Substitutions in a minibinder against the bacterial transcription elongation factor GreAB

The surface that the binder covered on the bacterial transcription elongation factor GreAB consisted of several β-strands and their adjoining loops. It was rich in glutamate and aspartate, interspersed with glycines and a few hydrophobic side chains. The binder was a miniprotein of 68 residues. All structures and effects described here were predicted by a structural model and, although plausible, have not been verified by experiment.

The target sequence was: MDKSALAAQLVAKVRESIAVAERELASACEAARHVACAKERREDNRMAIEYGGLANGQKRRVAQGRQILAMVESFHPRPIPSSGRVALGAVVEVEDEDDGSGRTFFLAPAGAGIELSGPGGDGFLSVVTPHSPMGRAVMGQELGDAVDVTVEGVTRSWEITWLE

The starting binder sequence was: MRRKLTPEQREALRAVREEYAEKYGFSSGIRLGNFSVEILSDDPDELLITRPGRPPQTIAEIRAELAA

Backbone model:
């Protein structure tokens, strides 16, 4: 698999997310200014507080996005042999040992939850970081290993069915 | 986790995934991305596989596709 292409997609998706957040920030800031200029301050202060809260949310998204962008731009994932261990840069497939459902993900330093297209546009894989429940569980494991992942008190058992 | 695969159903799923990977390589749609499994009956060939952006298919339908 061409991991440089995966890394490039991740960078592009992070840049797009930042651009969206910047547009929403600009819209929220403009709305807050218009409401703040209205003559009925009590009612307009409620609206201004609401739009100010939206703007603050978008400011945090932009700041987070720029931190993520810095991390993923410097990220150079390498191939991992099937006899190796899960590490940063791995493409991993897991299968739920009970119901058989599958997940394929790319272990990256940031960008958790971002979806990437597989090679040639075939399939999708998500980004997982080493700090997530799944990322913590699979790090250092080998092909064929089983791991338990607990999310919100629910534990699922997964087998590593692919590693590269 | 209300429905669990029997060992025979797990083997059927594993086998079709291996056949798909052998024919189409790692990039096959059944291996990449998220997929879910629904049990339609006790017959392992009637496990229903749902992949994002595709209609659901049973193991039997996937095997018929592989044979074509």
């Amino acid at each position: 698999m061409d991991k440089s292409a995966l890394a490039a997609q991740l960078v592009a998706k992070v840049r797009e997310s930042i651009a969206v957040a910047e547009r929403e920030l600009a819209s929220a800031c403009e709305a807050a200014r218009h409401v703040a200029c209205a003559k009925e301050r009590r009612e307009d202060n409620r609206m201004a507080i609401e739009y100010g809260g939206l703007a603050n949310g978008q400011k945090r998204r932009v700041a987070q996005g720029r931190q993520i962008l810095a991390m993923v731009e410097s990220f150079h994932p390498r191939p991992i042999p099937s006899s190796g261990r899960v590490a940063l840069g791995a493409v991993v497939e897991v299968e739920d040992e009970d119901d058989g459902s599958g997940r394929t993900f790319f272990l990256a330093p940031a960008g958790a939850g971002i979806e990437l297209s597989g090679p040639g546009g075939d399939g999708f894989l998500s980004v997982v970081t080493p700090h997530s429940p799944m990322g913590r569980a699979v790090m250092g494991q080998e092909l064929g290993d089983a791991v338990d992942v607990t999310v919100e008190g629910v534990t699922r058992s997964w087998e590593i069915t692919w590693l590269e | 986790m209300r429905r669990k695969l029997t060992p025979e159903q797990r083997e059927a799923l594993r086998a079709v995934r291996e056949e798909y990977a052998e024919k189409y390589g790692f990039s096959s749609g059944i291996r990449l991305g998220n997929f879910s499994v629904e049990i339609l009956s006790d017959d392992p060939d009637e496990l229903l596989i749902t992949r994002p952006g595709r209609p659901p298919q049973t193991i039997a339908e996937i095997r018929a596709e592989l044979a074509a």

In the starting complex, the binder's Lys4 and Leu5 lay along the target's Asp98 to Gly100. From the binder's first helix, Leu13 rested on target Gly100, and Arg17 formed salt bridges with target Glu93 and Glu95. Binder Phe35 paired its backbone with target Gly102, while binder Arg31 and Arg54 bridged to target Glu93 and Asp122, respectively. A script chose the substitutions, and each mutant was made from and compared with the best design so far, called the template.

Changing phenylalanine 26 to valine left predicted affinity about the same. In this binder loop, the aromatic ring had rested against the target's Met1, whereas the smaller valine only grazed its Pro119, which suggested that the Met1 contact contributed little. The starting design remained the template.

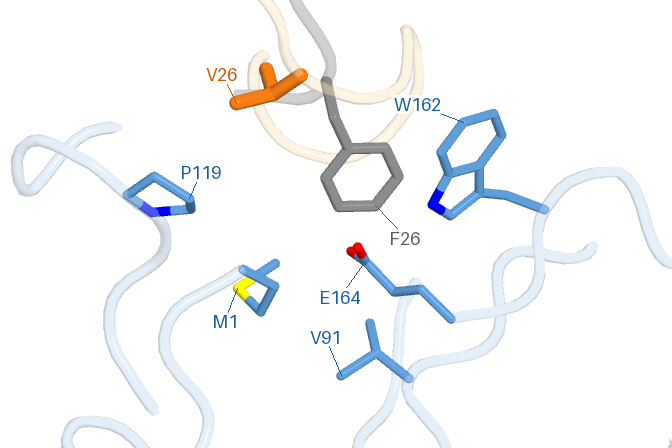
Phenylalanine 26 to valine is shown with the old side chain in gray, the new one in orange and target residues, including Met1, Pro119 and Trp162, in blue. Each close-up shows one of several predicted models, with close polar atoms joined by dashes; only those that persist from model to model count as bonds in the text.

Arginine 31 to methionine, in the same loop, also had a neutral predicted effect and was not kept. The salt bridge with target Glu93 gave way to packing against target Asp122, which lost its own bridge to binder Arg54. These charge pairs appeared dispensable, unless the new contacts made up for them.

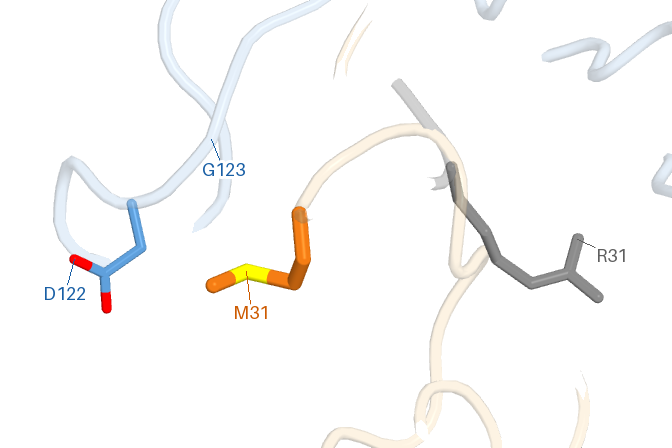
Arginine 31 to methionine is shown near target Asp122 and Gly123, with the old binder superimposed on the new pose.

The mutant carrying arginine 3 to asparagine was predicted to bind about as tightly as the template, which stayed in place. Either side chain at this N-terminal position merely brushed the target's Asp98 and Asp99, so the positive charge probably had little to offer there.

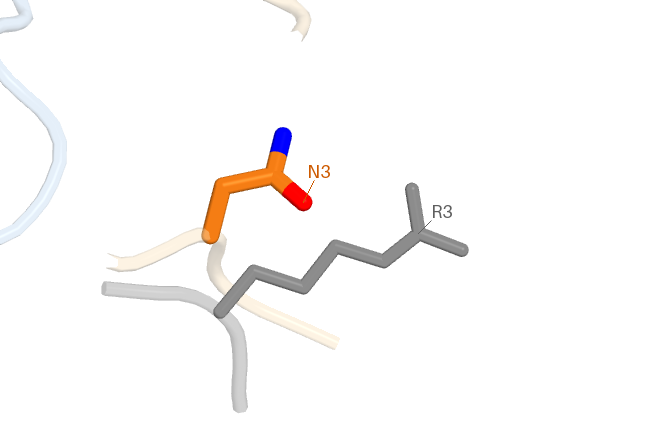
Arginine 3 to asparagine is shown with no target residue near enough to be drawn.

With arginine 31 changed to aspartate, predicted affinity was lower, and the mutant was discarded. The bridge to target Glu93 disappeared, and the new carboxylate lay close to that of target Asp122. Because methionine had removed the same bridge without penalty, repulsion between like charges was the likelier cause.

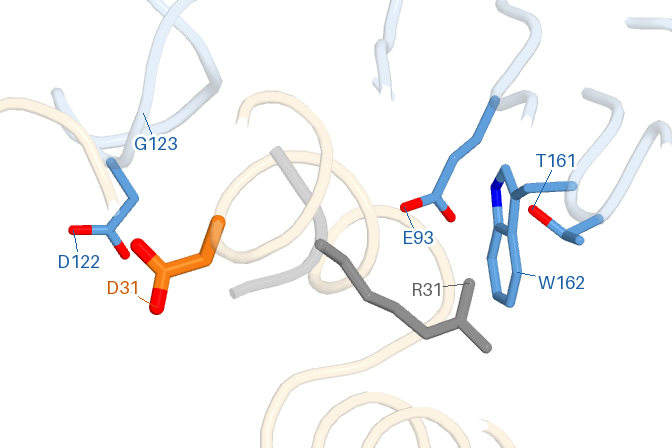
Arginine 31 to aspartate is shown among target residues including Glu93, Asp122 and Trp162.

Leucine 32 to histidine made no appreciable difference to predicted binding and was set aside. The leucine had made no lasting contact from its loop, and the histidine reached only the fringes of the target's Glu93, Thr104 and Phe124. Binder Arg54 again lost its bridge to target Asp122 at no evident cost.

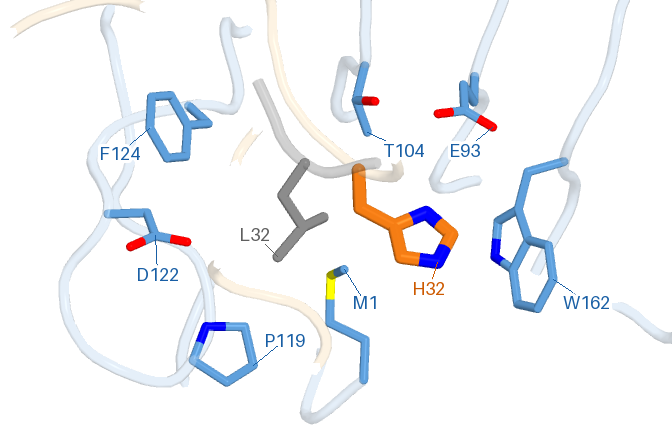
Leucine 32 to histidine is shown with nearby target residues, among them Glu93, Thr104 and Phe124.

A mutant combining isoleucine 30 to leucine, asparagine 34 to aspartate and arginine 54 to phenylalanine was, by the model, about as likely to bind as the template. All three positions lay in binder loops. Unlike the isoleucine, Leu30 settled against the target's Met1, Gly118 and Pro119. Asp34 replaced glancing contacts with packing against target Arg103 and a hydrogen bond to the backbone of target Thr104, while Phe54 gave up the bridge to target Asp122. Gains and losses may have cancelled, and none of the substitutions was retained.

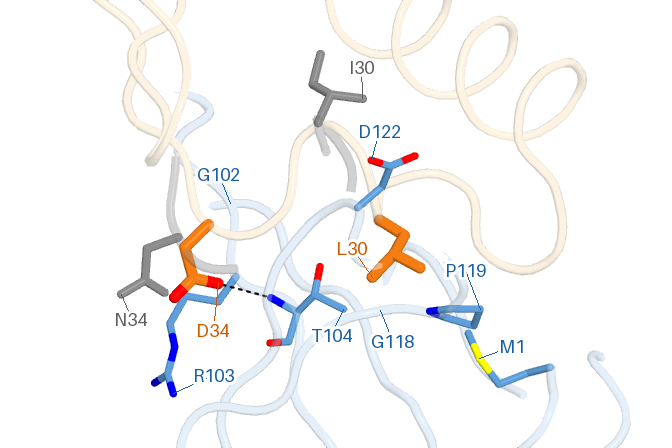
Isoleucine 30 to leucine and asparagine 34 to aspartate are shown near target Met1, Arg103, Thr104 and Pro119, with the old binder superimposed on the new pose.

Together, leucine 5 to aspartate, leucine 13 to serine and leucine 32 to isoleucine had a strongly negative predicted effect and were rejected. The model could not place this binder reliably, so only the former contacts offered clues. Leu5 had lain along the target's Asp98 to Gly100, where an aspartate would probably be repelled, and Leu13 had covered target Gly100, which a small polar serine might do poorly. Leu32 had lacked a stable partner. The loss could not be assigned to any one change.

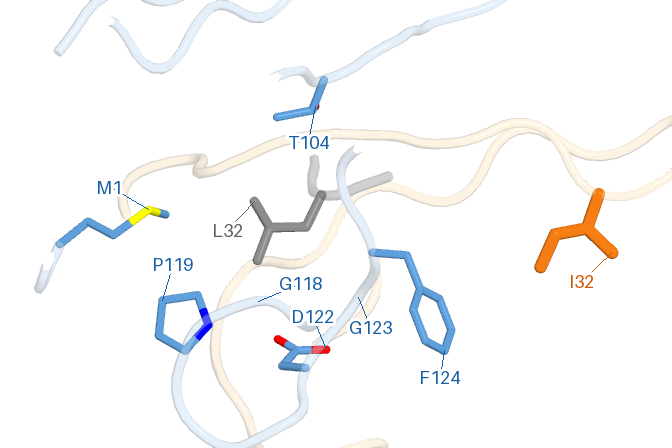
Leucine 32 to isoleucine is shown near target Met1, Thr104, Asp122 and Phe124, with the mutant superimposed on the earlier pose.

The mutant with leucine 5 changed to arginine was predicted to bind more tightly and became the template. Arginine preserved the leucine's backbone hydrogen bond with target Asp98 and its packing against target Asp99 and Gly100. It added a salt bridge to the target's Glu95 and hydrogen bonds to the backbone of its Asp96 and Glu97. A long side chain ending in a positive, hydrogen-donating group appeared well matched to this acidic loop. Binder Arg2 also gained bridges to target Asp96 and Asp99, but these had arisen in earlier mutants that were no better, and so were an unlikely explanation.

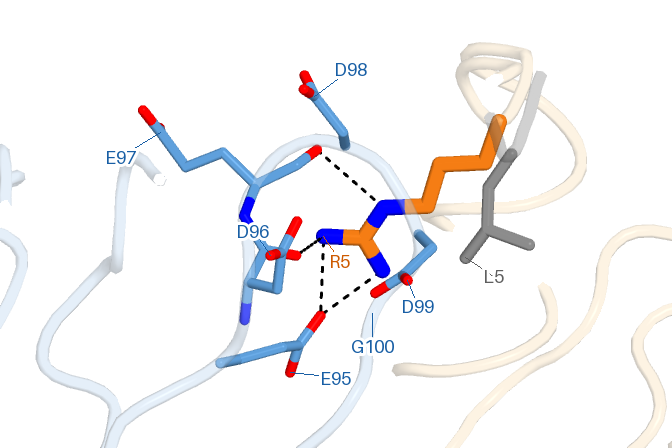
Leucine 5 to arginine is shown beside the target segment from Glu95 to Gly100.

On this template, phenylalanine 26 to tyrosine left predicted affinity essentially unchanged and was not adopted. The phenylalanine had by now no persistent contact, whereas the tyrosine leaned on target Pro119. Further packing appeared elsewhere, including that of binder Ala21 on target Trp162, without evident benefit.

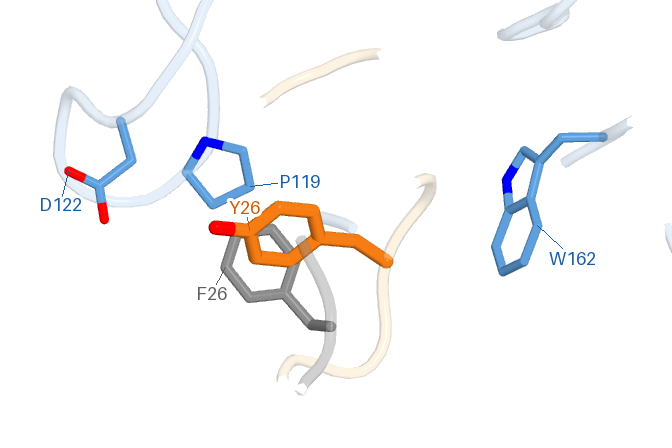
Phenylalanine 26 to tyrosine is shown with target Pro119, Asp122 and Trp162.

Arginine 2 to leucine, leucine 13 to alanine and phenylalanine 35 to methionine made the design far less likely to bind, by the model, and were dropped. No reliable arrangement of the complex emerged. In the template, Arg2 had bridged to target Asp96 and Asp99, Leu13 had covered target Gly100, and Phe35, in the binder's first strand, had lain over target Ser101 and Gly102. Removing charge and packing together may have loosened the hold on this whole segment.

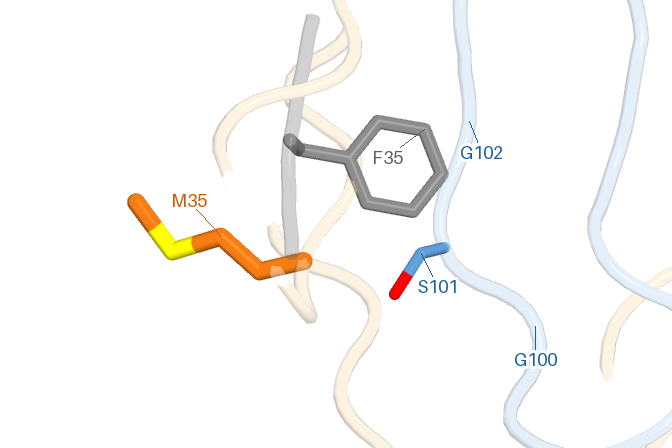
Phenylalanine 35 to methionine is shown with target Gly100, Ser101 and Gly102, with the mutant superimposed on the earlier pose.

For glutamate 18 to arginine, phenylalanine 26 to tyrosine and isoleucine 30 to arginine, the joint predicted effect was positive, and all three were carried forward. Neither helix position 18 nor loop position 26 held a steady contact before or after. Arg30 kept the packing against target Met1 that the isoleucine had acquired and extended it to target Pro119. The binder also shifted, and its Arg14 formed salt bridges with target Glu95 and Glu159. A more positive net charge may have suited the acidic surface, although no single substitution could be credited.

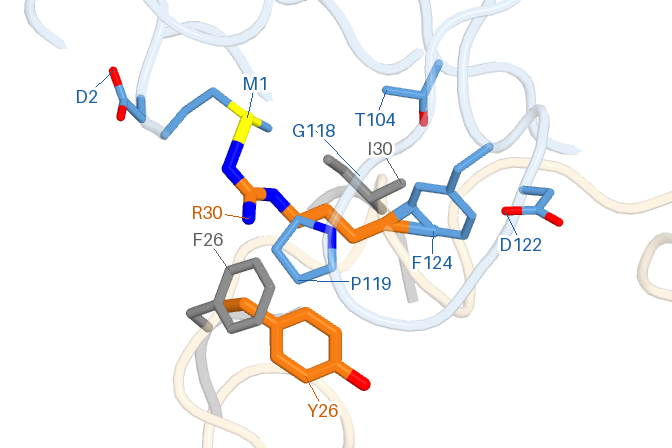
Isoleucine 30 to arginine and phenylalanine 26 to tyrosine are shown among target residues including Met1, Pro119 and Asp122.

Predicted affinity was much lower after lysine 4 to tyrosine, arginine 14 to asparagine and phenylalanine 35 to tyrosine, and the template was retained. Tyr4 lay against target Asp98 as the lysine had. Tyr35 kept the phenylalanine's contacts and added hydrogen bonds with target Gly100 and Arg103. The short, neutral Asn14, however, lost the bridges to target Glu95 and Glu159, and binder Arg5 lost its hydrogen bond to the backbone of target Asp96. The missing bridges were a plausible cause, though a cost from either tyrosine was not excluded.

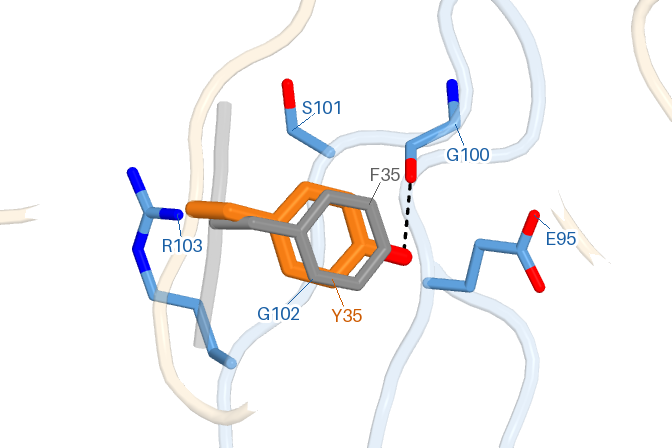
Phenylalanine 35 to tyrosine is shown with target Glu95 and Gly100 to Arg103.

Serine 27 to aspartate was neutral in its predicted effect, and the template did not change. The serine had only skimmed the target's Met1 and Glu164 from its loop, and the aspartate stayed in marginal contact with Met1. A new bridge from binder Arg31 to target Glu164 brought no evident advantage.

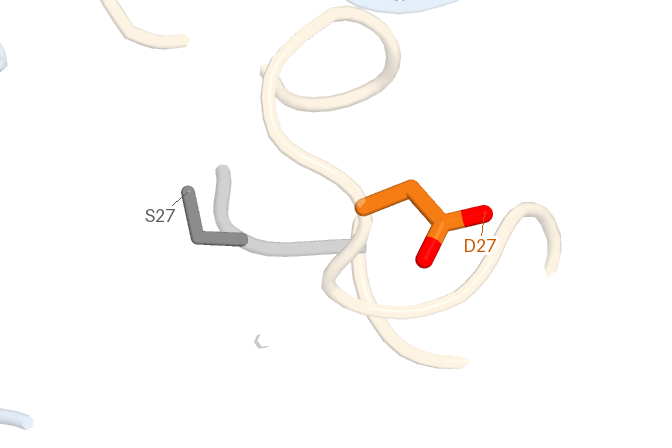
Serine 27 to aspartate is shown with the old binder superimposed on the new pose and no target residue near enough to be drawn.

When serine 27 to aspartate was combined with glycine 33 to tryptophan and glutamate 46 to aspartate, predicted affinity was higher, and this mutant became the template. Among these loop positions, 27 remained peripheral and 46 had no stable contact in either form. Gly33 had hydrogen-bonded through its backbone to target Arg103 and Thr104, whereas the tryptophan found no lasting partner. The binder shifted, with its Asn34 now against target Phe124 and its Arg31 bridged to target Glu164. The contacts of the new side chains did not explain the gain, which may have come from a reshaping of the loop.

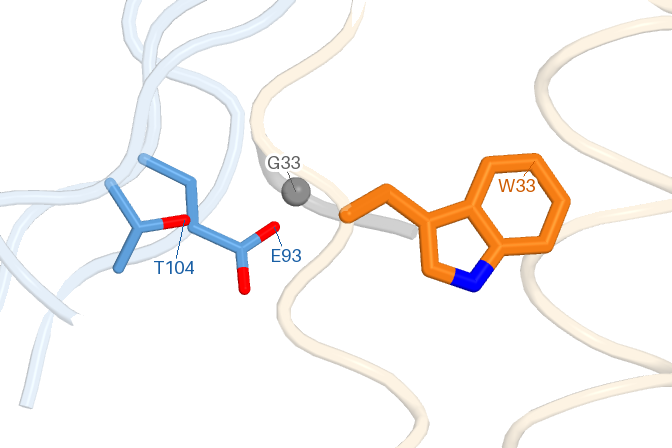
Glycine 33 to tryptophan is shown with target Glu93 and Thr104.

A mutant with arginine 5 to leucine, aspartate 27 to serine and isoleucine 39 to proline was predicted to bind more weakly and was not kept. Leu5 retained the backbone bond with target Asp98 but lost the bridge to target Glu95, and position 27 stayed at the margin. In the binder's strand, Pro39 lost the isoleucine's packing against target Asp99, and nearby Val37 lost both its packing there and its hydrogen bond to target Ser101. The result agreed with the earlier preference for Arg5, but proline, which lacks a backbone amide hydrogen, may also have disturbed the strand.

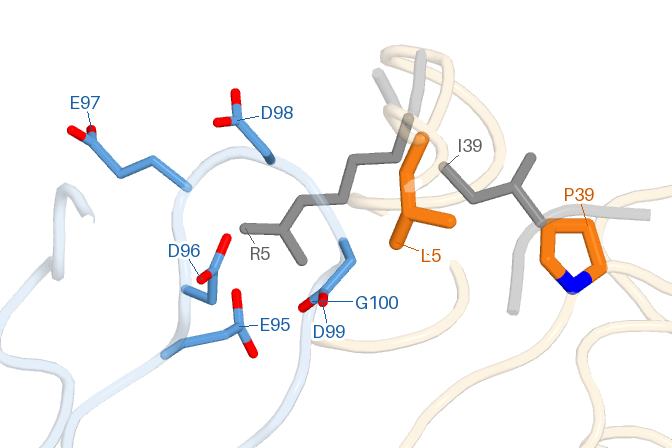
Arginine 5 to leucine and isoleucine 39 to proline are shown beside target Glu95 to Gly100.

Arginine 2 to histidine, arginine 14 to lysine and leucine 32 to methionine together had a negative predicted effect, leaving the template unchanged. His2 lost the bridge to target Asp99, and Met32 lost the packing that the leucine had by then developed against target Met1 and Leu125. Lys14, although still positive, gave up the bridges to target Glu95 and Glu159 and scarcely reached the latter. Arginine's broad guanidinium group may have spanned these carboxylates better, but the three losses could not be separated.

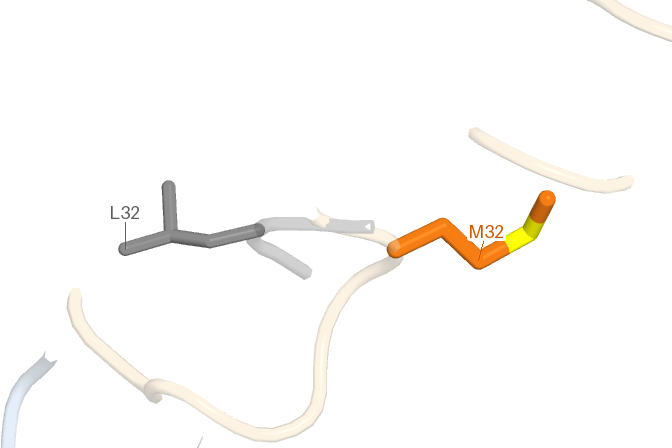
Leucine 32 to methionine is shown with the old binder superimposed on the new pose and no target residue within drawing range.

The best design overall carried Arg5, Arg18, Tyr26, Asp27, Arg30, Trp33 and Asp46. It was predicted to bind far more tightly than the starting design, and its interface was modelled with confidence.

Its sequence was: MRRKRTPEQREALRAVRREYAEKYGYDSGRRLWNFSVEILSDDPDDLLITRPGRPPQTIAEIRAELAA

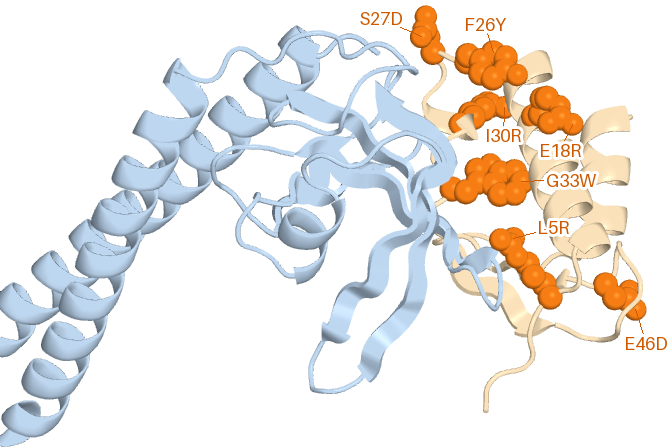
The whole final complex is shown with the target in pale blue, the binder in pale orange and the side chains that differ from the start as orange spheres.

The predictions favored a binder that met the target's carboxylates with arginines. The clearest case was binder position 5, where a lone substitution raised predicted affinity and engaged target Glu95 and the loop beyond it. Arg14, facing target Glu95 and Glu159, was supported only by combined mutants. In the final model, the binder's Arg2, Arg10, Arg17 and Arg30 paired with the target's Asp99, Glu159, Glu93 and Asp122, respectively, and its Arg31 with target Glu93 and Glu164.

The favored design also covered the target's Asp99 to Gly102 with the hydrophobic binder residues Leu13, Phe35, Val37 and Ile39, reinforced by backbone hydrogen bonds, and set its Leu32 against target Met1 and Leu125. Binder positions 3, 26 and 27 tolerated the single changes tried. The predictions argued against aspartate at binder position 31 and, less certainly because these changes came in combination, against an acidic residue at 5, a small one at 13, replacement of Arg14 and proline in the strand.